User: How does a binder grip a surface where acidic and basic side chains crowd beside aromatic rings and exposed backbone? The target is bacterial large ribosomal subunit protein uL18, and the binder is a nanobody.

Target: MKNKKFQKIFGNSSRPRISVFRSNKGIYAQIINDLSGTTLVSSSSREKEFHKNKKNKTELAYEVGKLLGNRAKKLKIKKLVFDKGKYFYHGRIKSLAEGIRDVGLEF

Starting nanobody: EVQLVESGGGVVQPGGSLRLSCAASGFTFGINNMYWYRQAAGIERELIARIIWDGSAHYVDSVKGRFTISRDNSENTMYLQMNSLRAEDTGLYYCAAEEARSRSSILEYYWGQGTLVTVSS

Co-folded model of the target and the binder:
């Protein structure tokens, strides 16, 4: 079983891939080095710090993005590629991306 | 068909100023984030400033305090006011916008062709 994920390989060690998932219950994101198959950092709206959150879904997505970006910065990640999957770039997806950018990541 | 057309580049002495423009057409300008990138010889294109749909501006440290990004939604135009220019600001300056309706899984951008800025004595 070799390289089963290479049909979705867009990221590498210099530009890891942001992968996003959105459901009615939450928004999730992770940063992946596709060459090693490794998740480097992740964040989601289900994390404990968002437990008492009163923000709407778009505002919450922005905060999830900032959390992901801050975790990425601790690993000295600066440049990424954004994999929006089959979602259009608007709403919660766009807000998550803006949160990542606002802490200084480039994509 | 989306078009981004930069203008305003030129030759200027250190300490001087230039104002770049990016005229946009073919998409809904007022709801899109817009970006300025620059590319010096032998270096990857780097983001230097962005302005989001609500007018908020963000800058990289090397230009903060010297460059100002702005937009005029009625004219579908983004600007970059560059003051206190230095030799290291020399490069090809591009405007960019996200391709919001792309079917690609990767977020893609529309790019202009660039306008050259040369800072030399």
């Amino acid at each position: 079983m070799k390289n089963k994920k290479f049909q979705k390989i867009f990221g590498n060690s210099s530009r890891p891939r942001i992968s996003v998932f959105r459901s009615n219950k939450g928004i999730y994101a992770q940063i992946i080095n596709d060459l090693s198959g490794t998740t480097l950092v992740s964040s989601s709206s289900r994390e404990k710090e968002f437990h008492k959150n009163k923000k709407n879904k778009t505002e919450l997505a922005y905060e999830v993005g900032k959390l992901l970006g801050n975790r990425a910065k601790k690993l000295k990640i600066k440049k990424l590629v954004f994999d929006k999957g089959k979602y259009f770039y608007h709403g919660r997806i766009k807000s998550l991306a803006e949160g990542i950018r606002d802490v200084g990541l480039e994509f | 068909e989306v078009q981004l057309v930069e203008s305003g580049g030129g030759v200027v002495q250190p300490g001087g100023s230039l104002r770049l423009s990016c005229a946009a057409s073919g998409f809904t300008f007022g709801i899109n984030n817009m970006y300025w990138y620059r590319q010096a010889a032998g270096i990857e294109r780097e983001l230097i400033a962005r302005i989001i749909w609500d007018g908020s501006a963000h800058y990289v440290d090397s230009v903060k305090g010297r460059f100002t990004i702005s937009r005029d939604n009625s004219e579908n135009t983004m600007y970059l006011q560059m003051n206190s220019l230095r030799a290291e600001d020399t490069g090809l300056y591009y405007c960019a916008a996200e391709e919001a309706r792309s079917r690609s899984s990767i977020l893609e951008y529309y790019w202009g062709q660039g306008t050259l800025v040369t800072v030399s004595s």

Model: It has to match charges, cover nonpolar patches and find partners for buried polar groups. Nothing here rests on measurement: structures and outcomes alike are predicted. Numbering runs sequentially along each chain, not by an antibody scheme. Each round edits the incumbent, the best nanobody so far, and is judged against it.

User: What does alanine in place of Ser102, in CDR3, do?

Model: It is predicted to destabilize the complex. Ser102 hydrogen-bonds through its backbone to target Lys84, while the variant has no reliable pose. Alanine has the same backbone atoms, so that contact alone does not explain the loss.

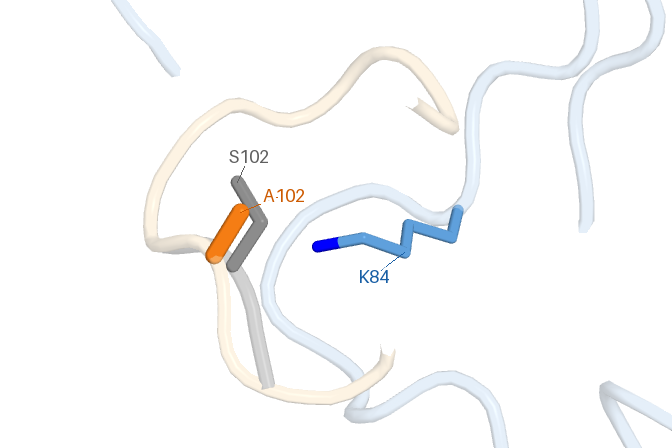
Alanine (orange) in place of Ser102 (gray), with target Lys84 in blue. Throughout, dashed lines are the polar contacts of just the one model drawn; the description keeps to bonds found in a majority of the models.

User: And tyrosine in place of the binder's Glu98, in CDR3?

Model: The prediction is a destabilized complex. The glutamate hydrogen-bonds to and rests against target Tyr89, and pairs with target Arg101, despite lying near the target's own Glu98. The variant cannot be placed confidently, but losing the salt bridge plausibly outweighs any relief from repulsion.

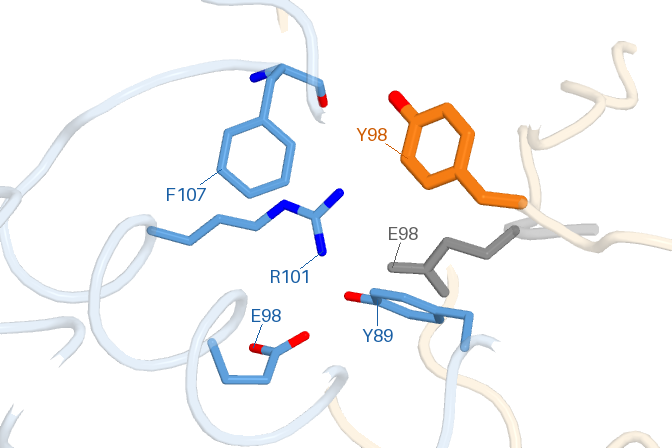
Tyrosine in place of binder Glu98, overlaid on the earlier pose, with target Tyr89, Glu98, Arg101 and Phe107.

User: What about threonine in place of Asn32, in CDR1?

Model: This is predicted to destabilize the complex. Asn32 only grazes target Lys94, and the variant's pose is uncertain, so the contacts offer no explanation.

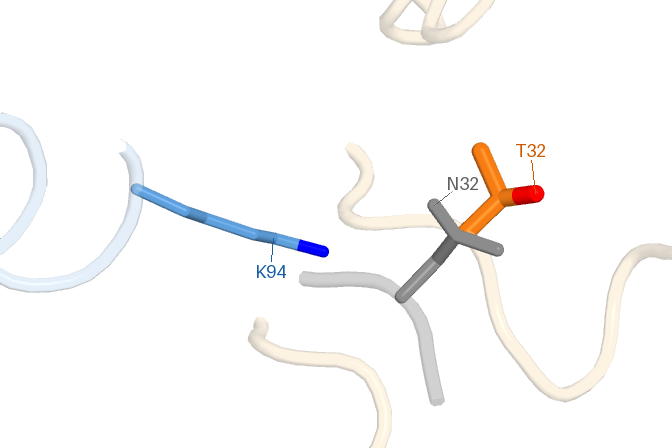
Threonine in place of Asn32, with target Lys94.

User: Lysine in place of Arg50, in CDR2?

Model: Destabilization is predicted. Arg50 forms salt bridges with target Glu98 and Asp102 and lies against target Arg101. No dependable pose emerges for lysine, which keeps the charge but may not span those acids as arginine's broad guanidinium group does.

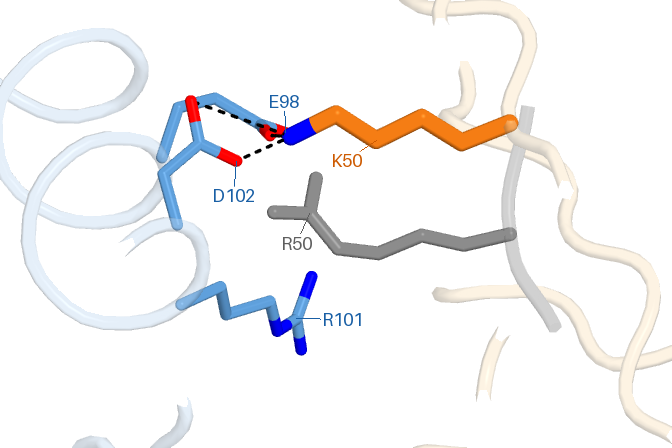
Lysine in place of Arg50, with target Glu98, Arg101 and Asp102.

User: Glycine in place of the binder's Arg101, in CDR3?

Model: It is predicted to destabilize the complex, so the start remains the incumbent. The arginine hardly reaches target Phe88, and the variant's placement is unresolved. The contacts do not explain this, though glycine may make the loop too flexible.

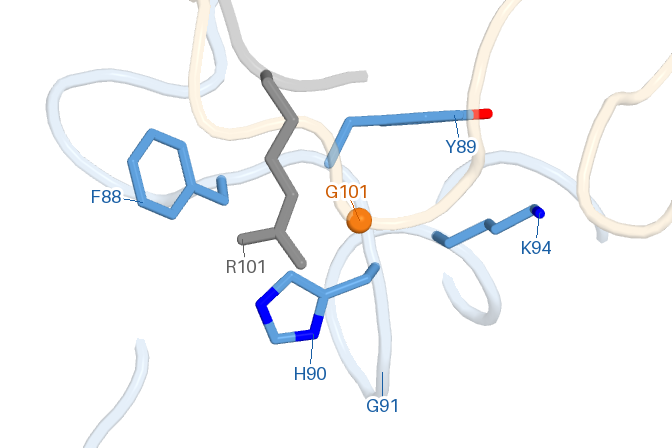
Glycine in place of binder Arg101, overlaid on the earlier pose, with target Phe88, Tyr89 and Lys94.

User: How does leucine in place of Tyr109, in CDR3, fare?

Model: It is predicted to stabilize the complex greatly, and this variant becomes the incumbent. Tyrosine hydrogen-bonds to target Arg101 and the backbone of target Phe107, and packs against the latter. Leucine gives up those bonds and nestles against both residues.

Elsewhere, binder Arg45 gains a salt bridge to target Glu106, while binder Leu47 meets target Asp102 and binder His58 bonds to that aspartate's backbone. Binder Glu44 releases target Lys79, and binder Arg50 loses its contacts with target Glu98 and Arg101. The smaller side chain may let the whole nanobody settle differently.

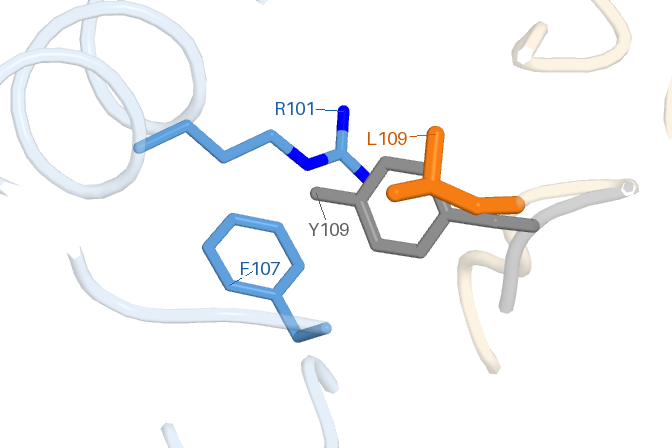
Leucine in place of Tyr109, with the old binder overlaid on the new pose beside target Arg101 and Phe107.

User: Arginine in place of Ile52, in CDR2?

Model: This edit is predicted to stabilize the complex and is carried forward alongside Leu109. Isoleucine merely brushes target Glu98, whereas arginine lies against it and forms a salt bridge. Giving that acid a positive partner again probably explains the gain, although binder Leu109 slips off target Phe107.

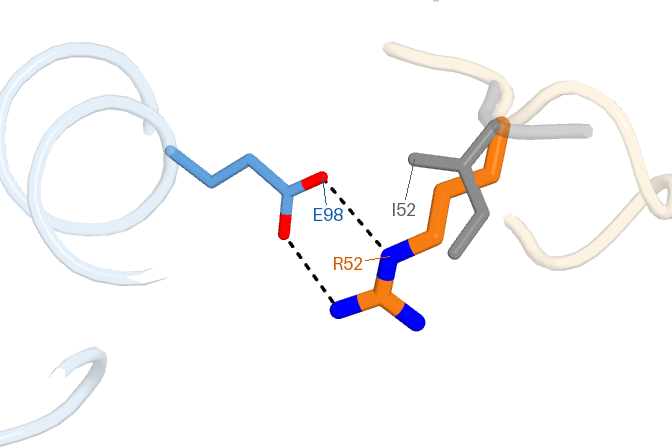
Arginine in place of Ile52, with target Glu98.

User: Valine in place of Ile106, in CDR3?

Model: Predicted stability is about the same, so the incumbent stays. Isoleucine rests on target Val81 and Asp83, and valine on target Ile9 and Val81, apparently an even trade.

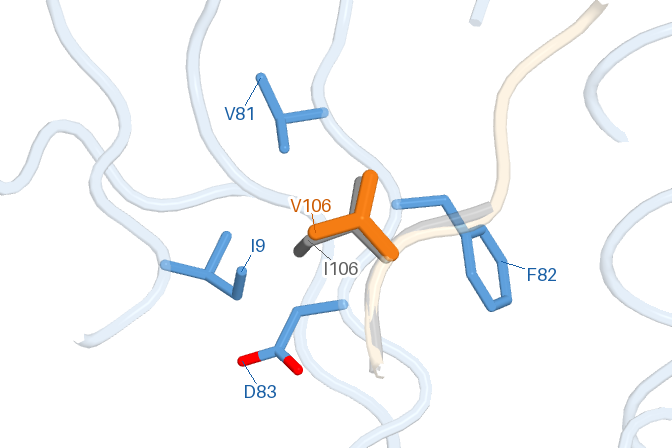
Valine in place of Ile106, with target Ile9, Val81, Phe82 and Asp83.

User: What happens with glutamate in place of Leu109?

Model: It is predicted to destabilize the complex severely. Leucine leans on target Arg101, and although glutamate could in principle pair with that residue, the variant has no trustworthy pose. Stripping water from a carboxylate may cost too much here.

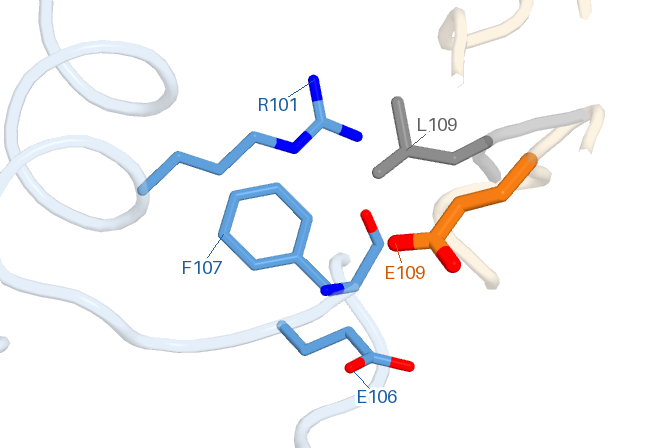
Glutamate in place of Leu109, overlaid on the earlier pose, with target Arg101, Glu106 and Phe107.

User: Isoleucine in place of Leu107, in CDR3?

Model: The edit is predicted to be roughly neutral and is not kept. Both residues pair backbone to backbone with target Phe82 and touch target Phe82 and Tyr89, but isoleucine trades target Phe107 for Lys84. Binder Ser105 gains a hydrogen bond to target Asp83 as binder Ser104 loses its backbone bond to target Lys84. These exchanges seem to cancel.

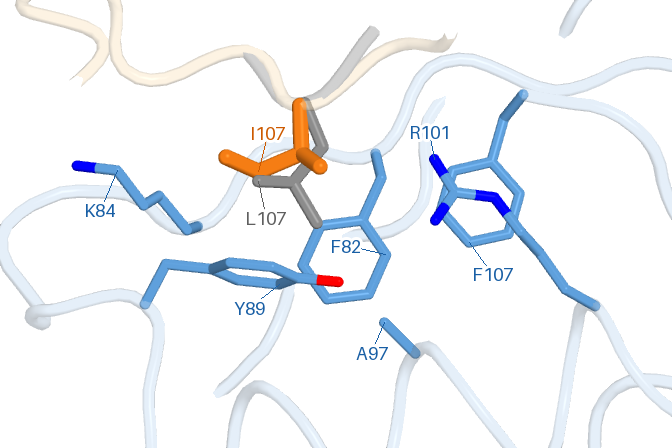
Isoleucine in place of Leu107, with target Phe82, Lys84, Tyr89 and Phe107.

User: Tyrosine in place of Arg52?

Model: A large destabilization is predicted. Tyrosine still touches target Glu98, but a hydrogen bond replaces the salt bridge. Binder Arg50 gains packing against that glutamate, while binder His58 loses its bond to the backbone of target Asp102. The missing charge probably matters, and the rigid ring may also disturb its neighbours.

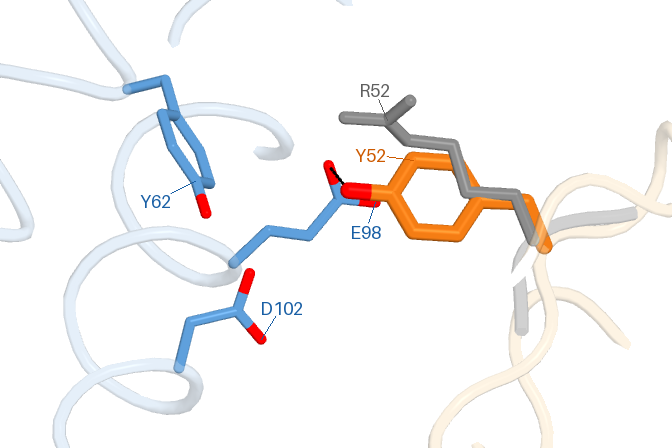
Tyrosine in place of Arg52, with target Tyr62, Glu98 and Asp102.

User: What about valine in place of the binder's Glu98?

Model: Valine is predicted to destabilize the complex. In the incumbent, the glutamate forms salt bridges with target Lys94 and Arg101 and hydrogen-bonds to target Tyr89. Valine keeps only the packing against that tyrosine. Binder Tyr35 also loses its bond to target Arg101, and binder Leu107 leaves target Phe107. With tyrosine also disfavored here, the carboxylate looks important.

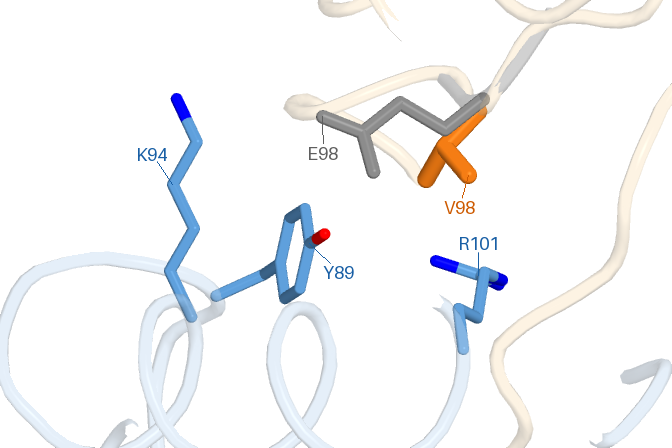
Valine in place of binder Glu98, with target Tyr89, Lys94 and Arg101.

User: Aspartate in place of Ser105, in CDR3?

Model: Predicted stability hardly moves, so serine stays. Both residues sit against target Gly85 and bond backbone to backbone with target Lys84, and aspartate adds a similar bond to Gly85. Main-chain bonding may leave this position fairly indifferent to the added charge.

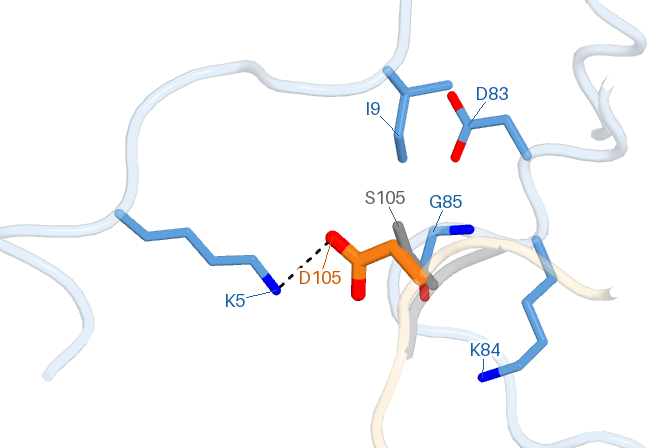
Aspartate in place of Ser105, with target Lys5, Asp83, Lys84 and Gly85.

User: Alanine in place of Glu108, in CDR3?

Model: No real change is predicted, and the incumbent stands. Either residue only skims target Arg101 and Phe107, which suggests the glutamate contributes little. Binder Arg52 loses its packing against target Glu98 but keeps the salt bridge.

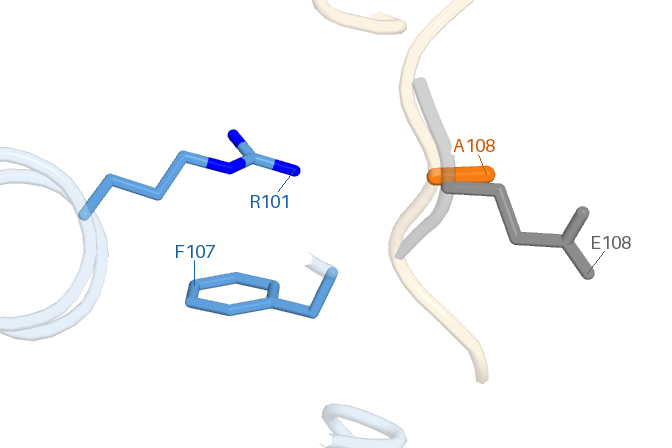
Alanine in place of Glu108, with target Arg101 and Phe107.

User: And glycine in place of Leu107?

Model: That is predicted to destabilize the complex. Leucine's contacts with target Phe82, Tyr89 and Phe107 disappear, including the backbone pairing, and glycine offers just a backbone bond to target Arg101. Binder Ser104 and Ser105 lose their bonds to target Lys84, and binder Tyr35 its bond to target Arg101. A bulky nonpolar side chain probably anchors this stretch of loop, a job isoleucine can also do.

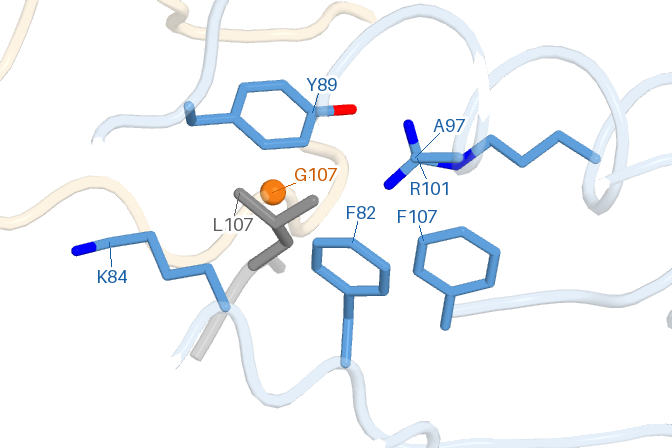
Glycine in place of Leu107, with target Phe82, Tyr89, Arg101 and Phe107.

User: Threonine in place of Asn33, in CDR1?

Model: The complex is predicted to be destabilized. Both residues hydrogen-bond to target Glu98, so the cause may be indirect. Binder Glu98 ends up near that like charge and stops packing against target Tyr89. Binder Arg52 and Leu107 lose packing against target Glu98 and Phe107, respectively. A new bond from binder Ser105 to target Asp83 apparently fails to compensate.

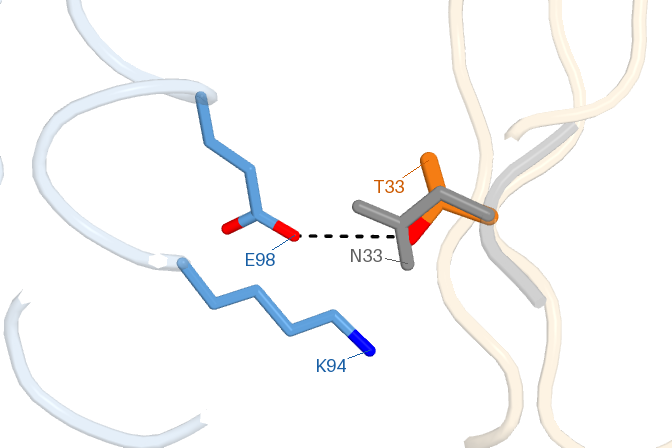
Threonine in place of Asn33, with target Lys94 and Glu98.

User: Threonine in place of Ser105?

Model: Stability is predicted to be essentially unchanged, so the edit is dropped. Like aspartate, threonine keeps serine's contacts with target Lys84 and Gly85 and adds a backbone bond to the latter, again suggesting a tolerant position.

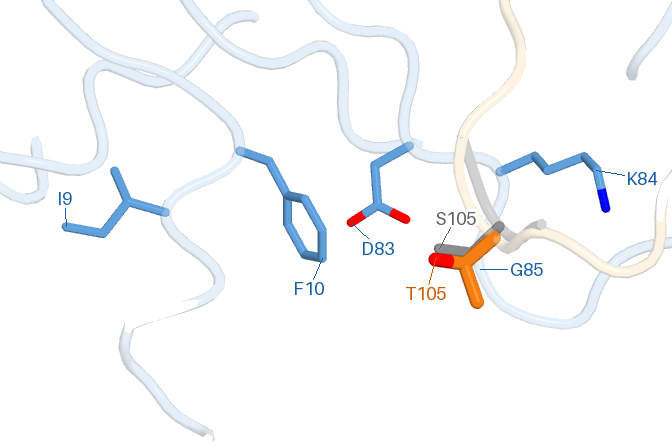
Threonine in place of Ser105, with target Ile9, Asp83, Lys84 and Gly85.

User: Which design comes out best, and what does this target want?

Model: The best carries leucine in place of Tyr109 and arginine in place of Ile52. Its complex is predicted to be far more stable than the start's, with a confidently modelled interface.

Final nanobody: EVQLVESGGGVVQPGGSLRLSCAASGFTFGINNMYWYRQAAGIERELIARIRWDGSAHYVDSVKGRFTISRDNSENTMYLQMNSLRAEDTGLYYCAAEEARSRSSILELYWGQGTLVTVSS

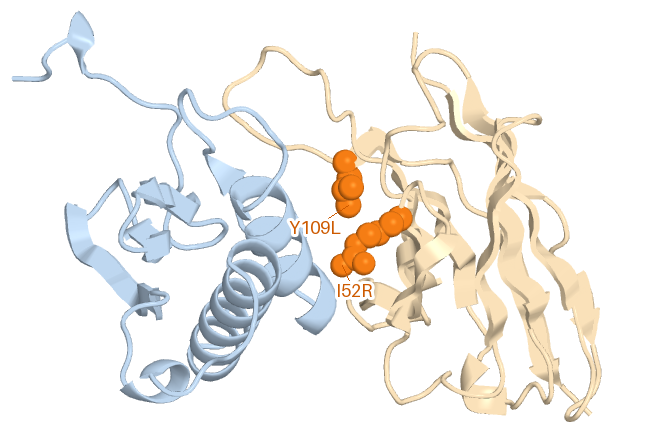
The final complex, with the target pale blue, the binder pale orange, and binder Arg52 and Leu109 as orange spheres.

The predictions favor matched charges along the target's helix: binder Arg50 and Arg52 facing target Asp102 and Glu98, and binder Glu98 facing target Lys94 and Arg101, supported by hydrogen bonds from binder Asn33, Tyr35 and His58. In CDR3, they favor leucine at 109, leucine or isoleucine at 107 among the target's aromatic rings, and backbone pairing with target Phe82 and Lys84. Binder positions 105, 106 and 108 tolerate the edits tried.

They disfavor removing the binder's charge at 52 or 98, lysine at 50, tyrosine or glutamate at 109, glycine at 107 and threonine at 33. They also favor keeping binder Asn32, Arg101 and Ser102, for reasons the contacts leave open.